# Shaping a nanobody against an acyl carrier protein

How does a nanobody grip a small, acidic protein where helices give way to loops? This site, on an acyl carrier protein from Pseudomonadota, mixes carboxylates, exposed backbone and scattered hydrophobic groups, and any polar atom buried there needs a partner to replace water.

Target: MISKEDFRQACIESIKQVKDVEHVDISDDEDFSNAGLDSLDSMDLVLQVESHTGLDFGELDPAEVNTIDKFYAKAQELFGN

Starting nanobody: QVQLQESGGGLVQPGGSLRLSCAASGTDDGILLTGWYRQAPGKERELVASILITGKPVYAESVEGRFTISRDNVKNTLYLQMNSLKPEDTAMYYCRDSRTRSWGQGTQVTVSS

Predicted structure:
């Protein structure tokens, strides 16, 4: 199972790529929109996280994983236990 | 188009070892082989092992300590070393390219006395 620290870093690096920025400051419970992501960016973020982690989330509503905490909880549901 | 071909499956006794390979061919822009999945009859496909973009491997709990994932980016080949095989490891094994979201055709692993 991927660790939360590794998953957090995958999310941060994915946000950097989606927004083409060098730095991202976001807490685990903070909505990704606070980092400037709109609804189209949210779809790209899921794809980038899949590329960074190799995890296949399948059909996923990006609104259900709009924070690092929620996204990691989804990963634990699909790839944990 | 990207094509993925798994190989190295077979019939093995409990406690045995197998090494799976996955070769990618076709247009190679953006190929990123990152994971092995498996599907047993009547079950959903499940993650076996993945490689993070940092190069760090991640394993399903059921295989940790027994299986080792590795990748050769020069050859565009993904490997899965499977040791201490158990009957419950019996499944079709698939590799995945995360850039194209592509799957291979699978290679059968059967662990039986």
């Amino acid at each position: 199972m991927i660790s939360k620290e590794d998953f957090r870093q995958a999310c941060i690096e994915s946000i950097k790529q989606v927004k083409d920025v060098e730095h991202v400051d976001i807490s685990d419970d903070e909505d990704f929109s606070n980092a400037g992501l709109d609804s189209l960016d949210s779809m790209d973020l899921v794809l980038q996280v899949e590329s960074h982690t190799g995890l296949d989330f399948g059909e996923l509503d990006p609104a259900e994983v709009n924070t690092i905490d929620k996204f990691y909880a989804k990963a634990q549901e699909l790839f944990g236990n | 188009q990207v094509q993925l071909q798994e190989s190295g499956g077979g019939l093995v006794q409990p406690g045995g070892s197998l090494r799976l390979s996955c070769a990618a061919s076709g247009t190679d822009d953006g190929i990123l082989l990152t994971g092995w999945y498996r599907q047993a009859p009547g079950k959903e496909r499940e993650l076996v092992a993945s490689i993070l973009i940092t190069g760090k491997p991640v394993y399903a709990e059921s295989v940790e300590g027994r299986f080792t994932i590795s990748r050769d980016n020069v050859k565009n080949t993904l490997y899965l070393q499977m040791n201490s095989l158990k009957p419950e490891d019996t499944a079709m094994y698939y590799c995945r390219d995360s850039r194209t979201r592509s799957w291979g055709q699978g290679t059968q692993v059967t662990v039986s006395s």

Numbering is sequential along each chain, with no antibody scheme. All structures and binding outcomes here are computer predictions, not measurements. Each variant carries a swap in the binder and is compared with the parent, the best design so far.

## 1. L52P

Binder L52, in CDR2, nestles against target I2, D6 and T53. Can proline stand in?

Result: A large predicted loss, with no reliable binding arrangement. Proline probably sacrifices leucine's reach while constraining the backbone.

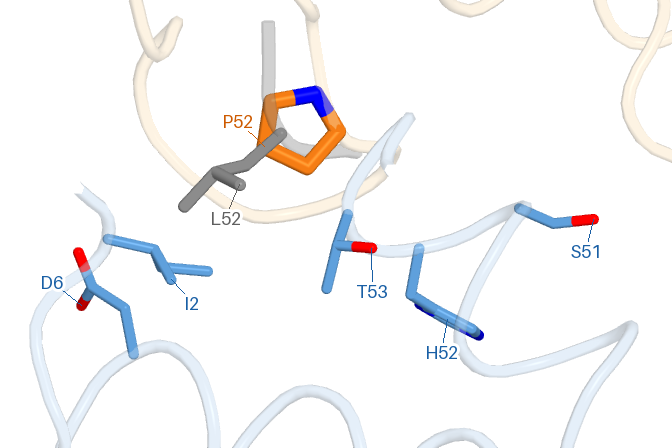
L52P near target I2, D6 and T53, with the old side chain gray, the new one orange and target residues blue. Throughout, dashed lines are the polar contacts of just the one model drawn; some don't hold up in repeat predictions, and the text doesn't count them.

## 2. S98D

In CDR3, binder S98 only grazes target E50, S51 and G54. What does aspartate do here?

Result: The variant scores far below the parent and cannot be placed with confidence. Repulsion from target E50 is a plausible cause.

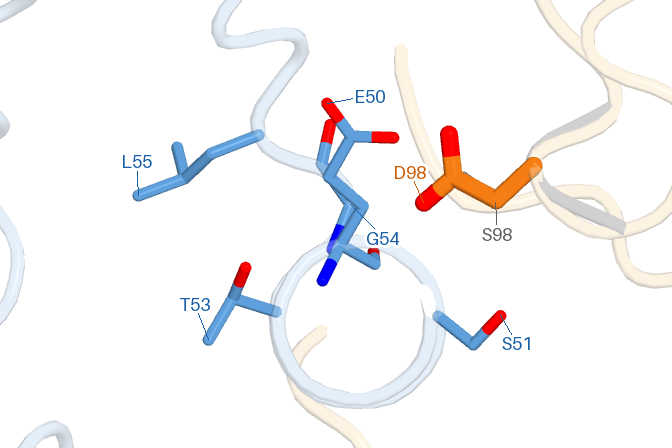
S98D overlaid on the parent's pose, near target E50, S51 and G54.

## 3. T34N

Binder T34, in CDR1, rests on target G54. How does asparagine compare?

Result: It comes out ahead in the prediction, and T34N is carried forward. N34 keeps the G54 contact and adds a hydrogen bond to the backbone of target S51, which its longer side chain seems better able to reach.

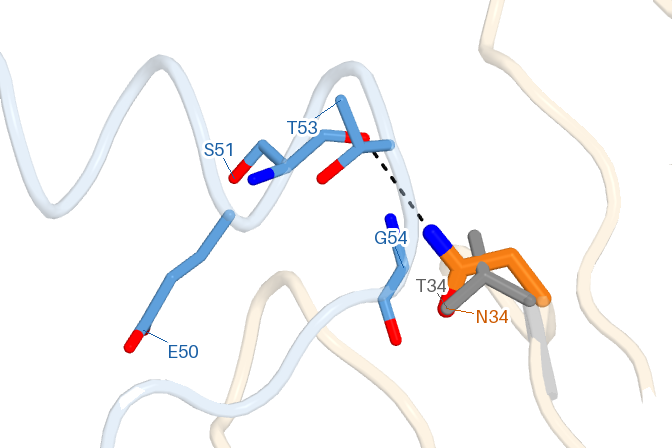
T34N beside target S51 and G54.

## 4. L32F

Also in CDR1, binder L32 lies against target S51. What happens with an aromatic ring?

Result: A predicted loss. F32 hardly meets S51, binder N34 loses its hydrogen bond there, and binder S50 stops packing against target G54. The ring apparently unsettles its neighbors.

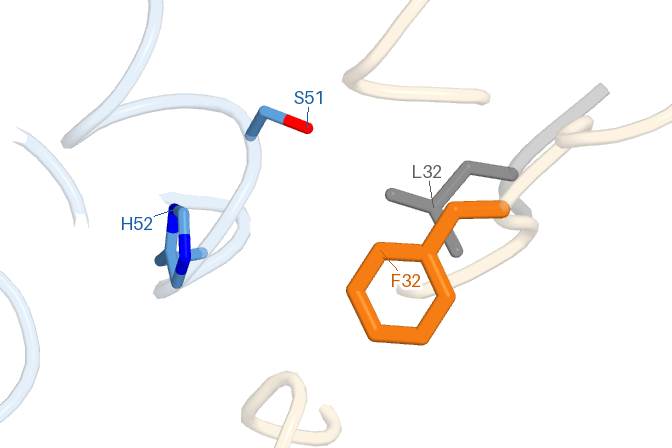
L32F near target S51 and H52.

## 5. S50E

Binder S50, in CDR2, hydrogen-bonds to the backbone of target T53 and sits against G54. Does glutamate suit this spot?

Result: It falls far behind in the prediction, without a dependable pose. A long, charged side chain probably cannot fit so close to the target backbone.

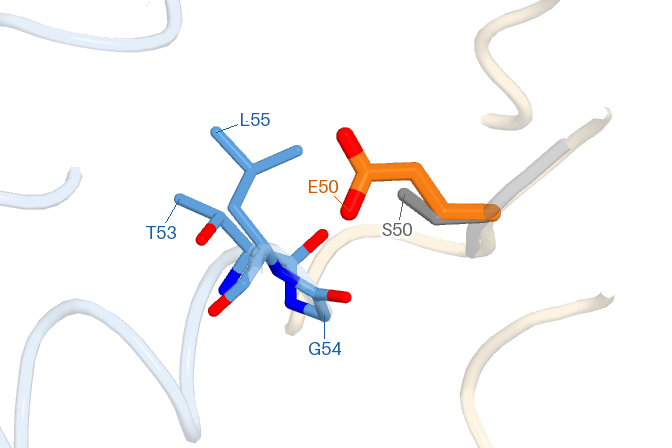
S50E overlaid on the parent's pose, near target T53, G54 and L55.

## 6. L32W

Tryptophan is both bulky and a hydrogen-bond donor. How does it fare in place of binder L32, against target S51?

Result: It is predicted to destabilize the complex greatly. W32 bonds to the S51 backbone, but binder N34 loses its own bond there, and binder K56 no longer packs against target D6. The bulk seems to cost more than the bond returns.

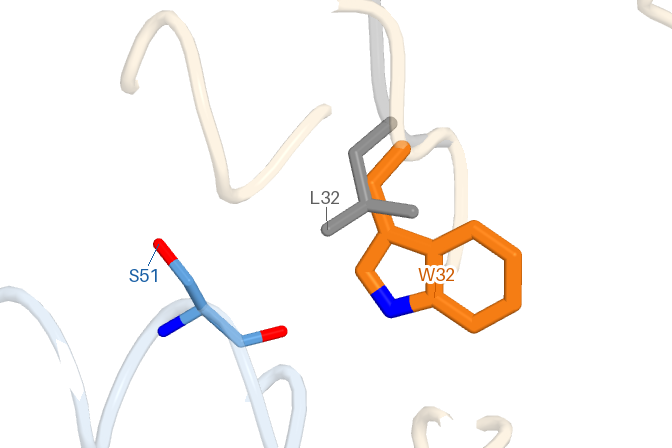
L32W beside target S51.

## 7. R101K

Binder R101, in CDR3, leans on target L47 and forms a salt bridge with E50. Is lysine interchangeable with it?

Result: Lysine scores below arginine. The salt bridge survives, but the packing against target L47 goes, as does that of binder S50 against target G54. Arginine's broad, flat tip probably contributes shape as well as charge.

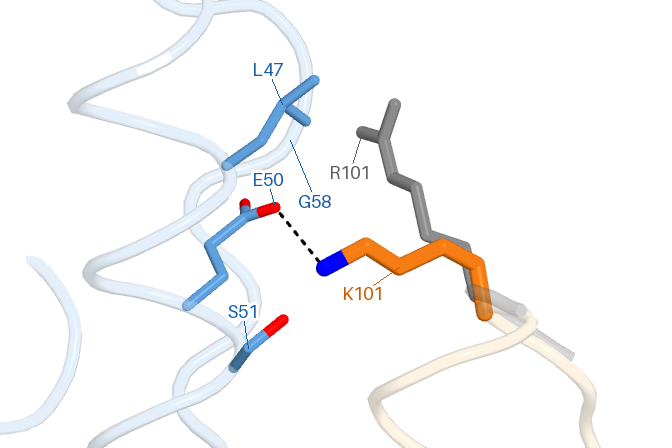
R101K near target L47, E50, S51 and G58.

## 8. I51F

Binder I51, in CDR2, only brushes target T53. What does phenylalanine change?

Result: The predicted loss is large, and no trustworthy pose emerges. So faint a contact does not explain this; the ring may disturb the nanobody's own packing.

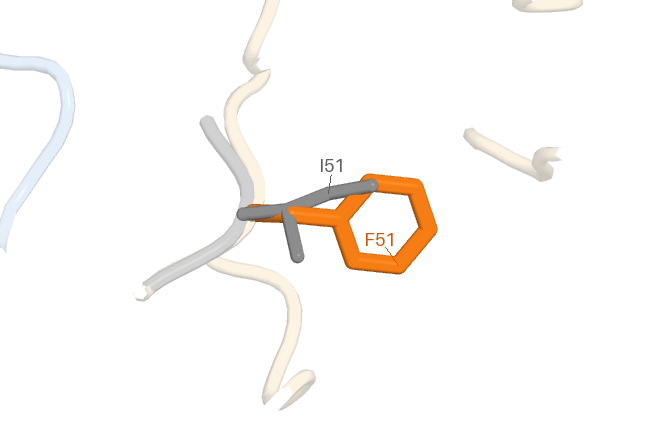
I51F, with no target residue close enough to draw.

## 9. I53H

Binder I53, in CDR2, packs against target H52, and their backbones share a hydrogen bond. What does histidine bring?

Result: The variant comes out behind in the prediction. The nanobody docks differently, with H53 against target L40, D41 and D44 and hydrogen-bonded to the aspartates. These contacts replace those with H52 and apparently do not make up for the move.

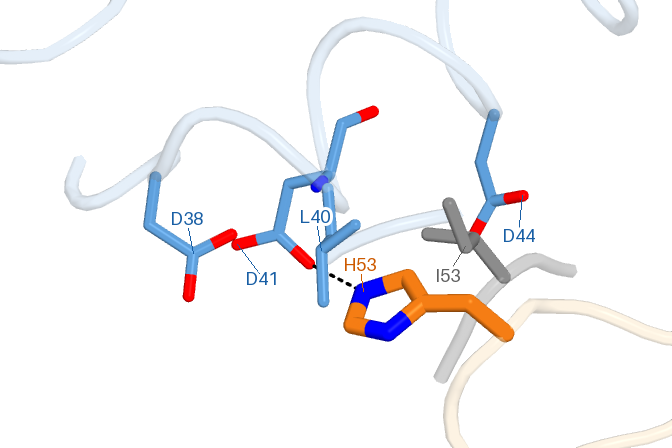
I53H near target L40, D41 and D44, with the old binder overlaid on the new pose.

## 10. I53P

Binder I53 meets target H52 through both side chain and backbone. How does proline behave here?

Result: It scores far below the parent, leaving the pose uncertain. Proline lacks a backbone NH and stiffens the loop, either of which could break the pairing with H52.

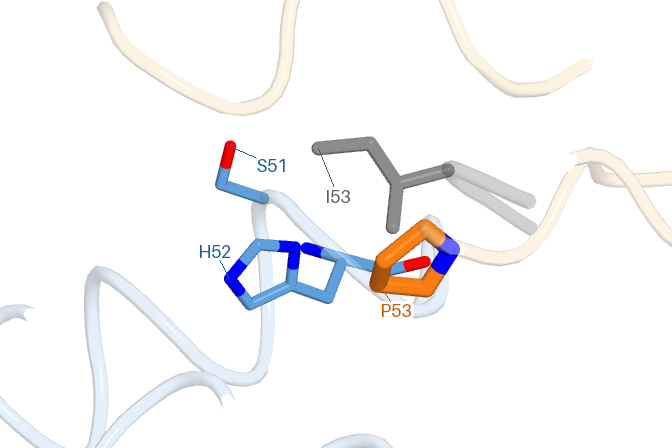
I53P near target S51 and H52.

## 11. L32N

Asparagine is close to leucine in size, but polar. What follows when it replaces binder L32 against target S51?

Result: A predicted gain, so L32N joins T34N in the parent. N32 hydrogen-bonds to the S51 backbone. A compact amide probably supplies this bond without the crowding suspected for tryptophan.

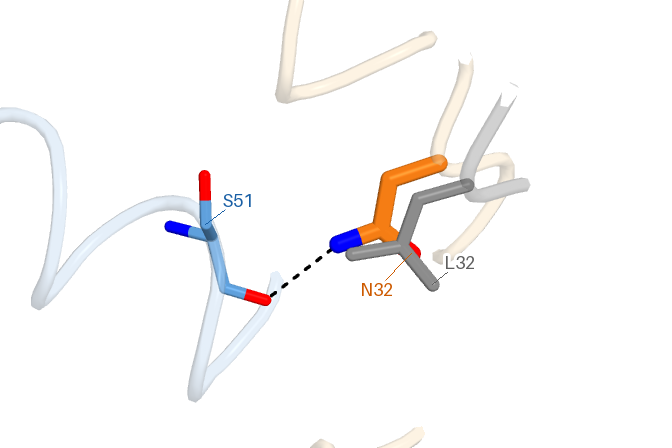
L32N beside target S51.

## 12. S50R

Binder S50 touches target G54 and bonds to the T53 backbone. On an acidic target, what does arginine do in its place?

Result: A large predicted loss, again without a credible pose. Since both charges fare badly here, limited room is a likelier explanation than the sign of the charge.

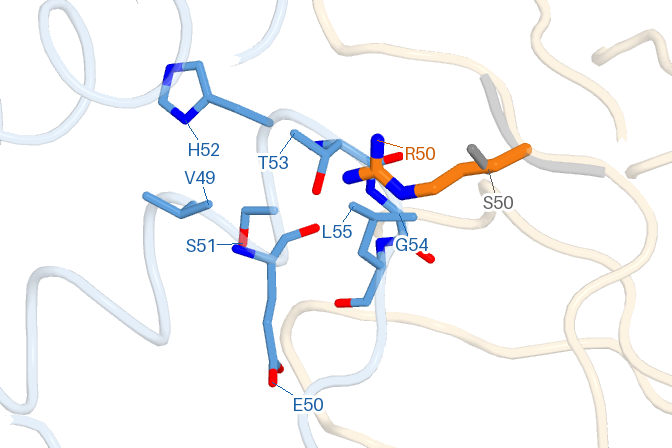
S50R overlaid on the parent's pose, near target T53, G54 and L55.

## 13. I53Y

Binder I53 still packs and pairs with target H52. How does tyrosine compare?

Result: It is predicted to stabilize the complex greatly, and I53Y is carried forward. Y53 keeps the packing and backbone bond with H52 while extending onto target Q9, A10 and E13. Covering this neighboring helix probably accounts for the gain.

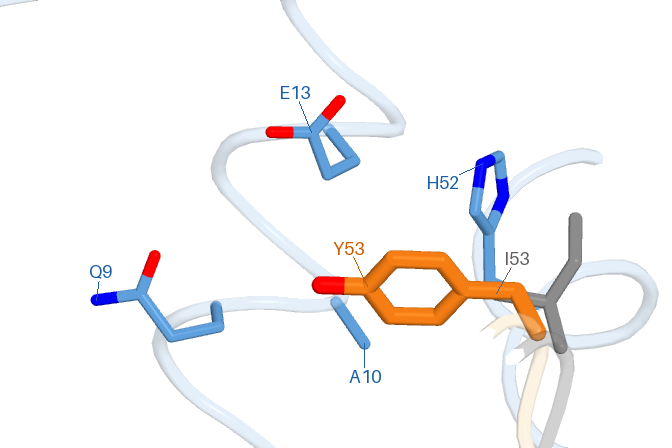
Y53 from the I53Y swap, beside target Q9, A10, E13 and H52.

## 14. N32K

In the current parent, binder N32 hydrogen-bonds to both the backbone and side chain of target S51. Can lysine play that part?

Result: Lysine scores below the parent. K32 scarcely reaches S51 and the bonds vanish, suggesting that a long, flexible donor is poorly placed here.

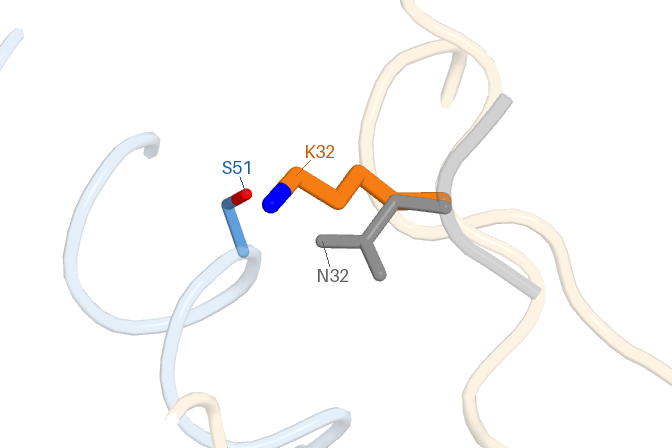
N32K beside target S51.

## 15. Y53H

Binder Y53 spans target Q9, A10, E13 and H52 and bonds to the H52 backbone. Does a smaller ring serve?

Result: Histidine lands far behind in the prediction. The pose changes again, bringing H53 to target L40, D41 and D44. A ring alone seems insufficient: histidine may lack tyrosine's reach, or favor the acidic patch.

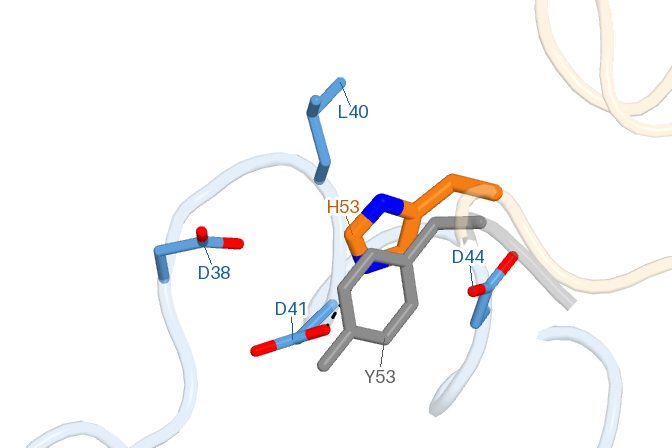
Y53H near target L40, D41 and D44, with the old binder overlaid on the new pose.

## 16. S50D

Aspartate is shorter than glutamate or arginine. Can it replace binder S50 against target G54 and the T53 backbone?

Result: It scores far below the parent and yields no convincing pose. Even this side chain may be too large, or burying any charge here may be too costly.

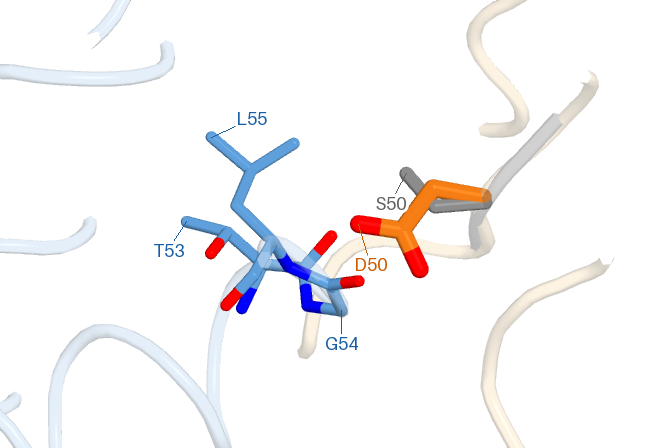
S50D overlaid on the parent's pose, near target T53, G54 and L55.

## The resulting design

The best design is L32N+T34N+I53Y. It scores far above the starting nanobody, and its predicted interface is a confident one.

Final nanobody: QVQLQESGGGLVQPGGSLRLSCAASGTDDGINLNGWYRQAPGKERELVASILYTGKPVYAESVEGRFTISRDNVKNTLYLQMNSLKPEDTAMYYCRDSRTRSWGQGTQVTVSS

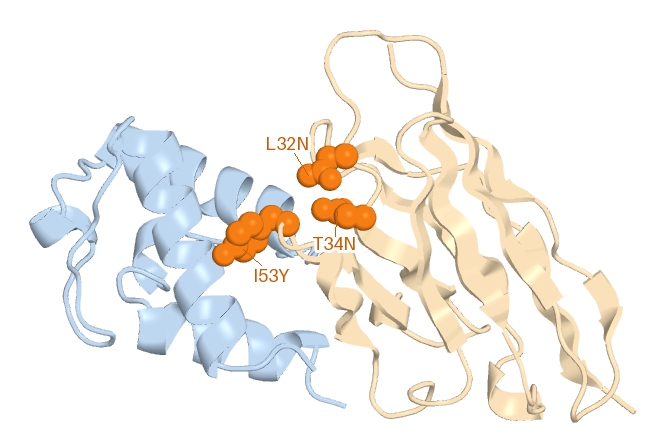
The final complex, with the target pale blue, the binder pale orange and the changed side chains as orange spheres.

## What this target wants

The predictions favor a binder that follows the exposed backbone from target S51 to D56 with neutral hydrogen-bonding groups. Binder positions 32 and 34 suit asparagine, both bonding to target S51, and position 50 suits a small serine against target T53 and G54. Tyrosine at binder 53 covers the adjacent helix while preserving the backbone pairing with target H52. Leucine at binder 52 provides packing, and arginine at 101 combines packing with a salt bridge to target E50.

Other modelled contacts go untested by swaps. Binder Y37 bonds to the backbone of target G54 and D56, binder K56 pairs with target D6, and binder R96 with target E50 and D56. Binder V58 and Y59 hold the target's N-terminus, while binder L47 and W103 rest on target F79 and D56, respectively.

On the binder, the predictions argue against proline at 52 or 53, histidine at 53, charged residues at 50, phenylalanine at 51, aspartate at 98, large rings at 32, and lysine at 32 or 101. Even on this acidic target, positive charge is no substitute for a side chain that fits.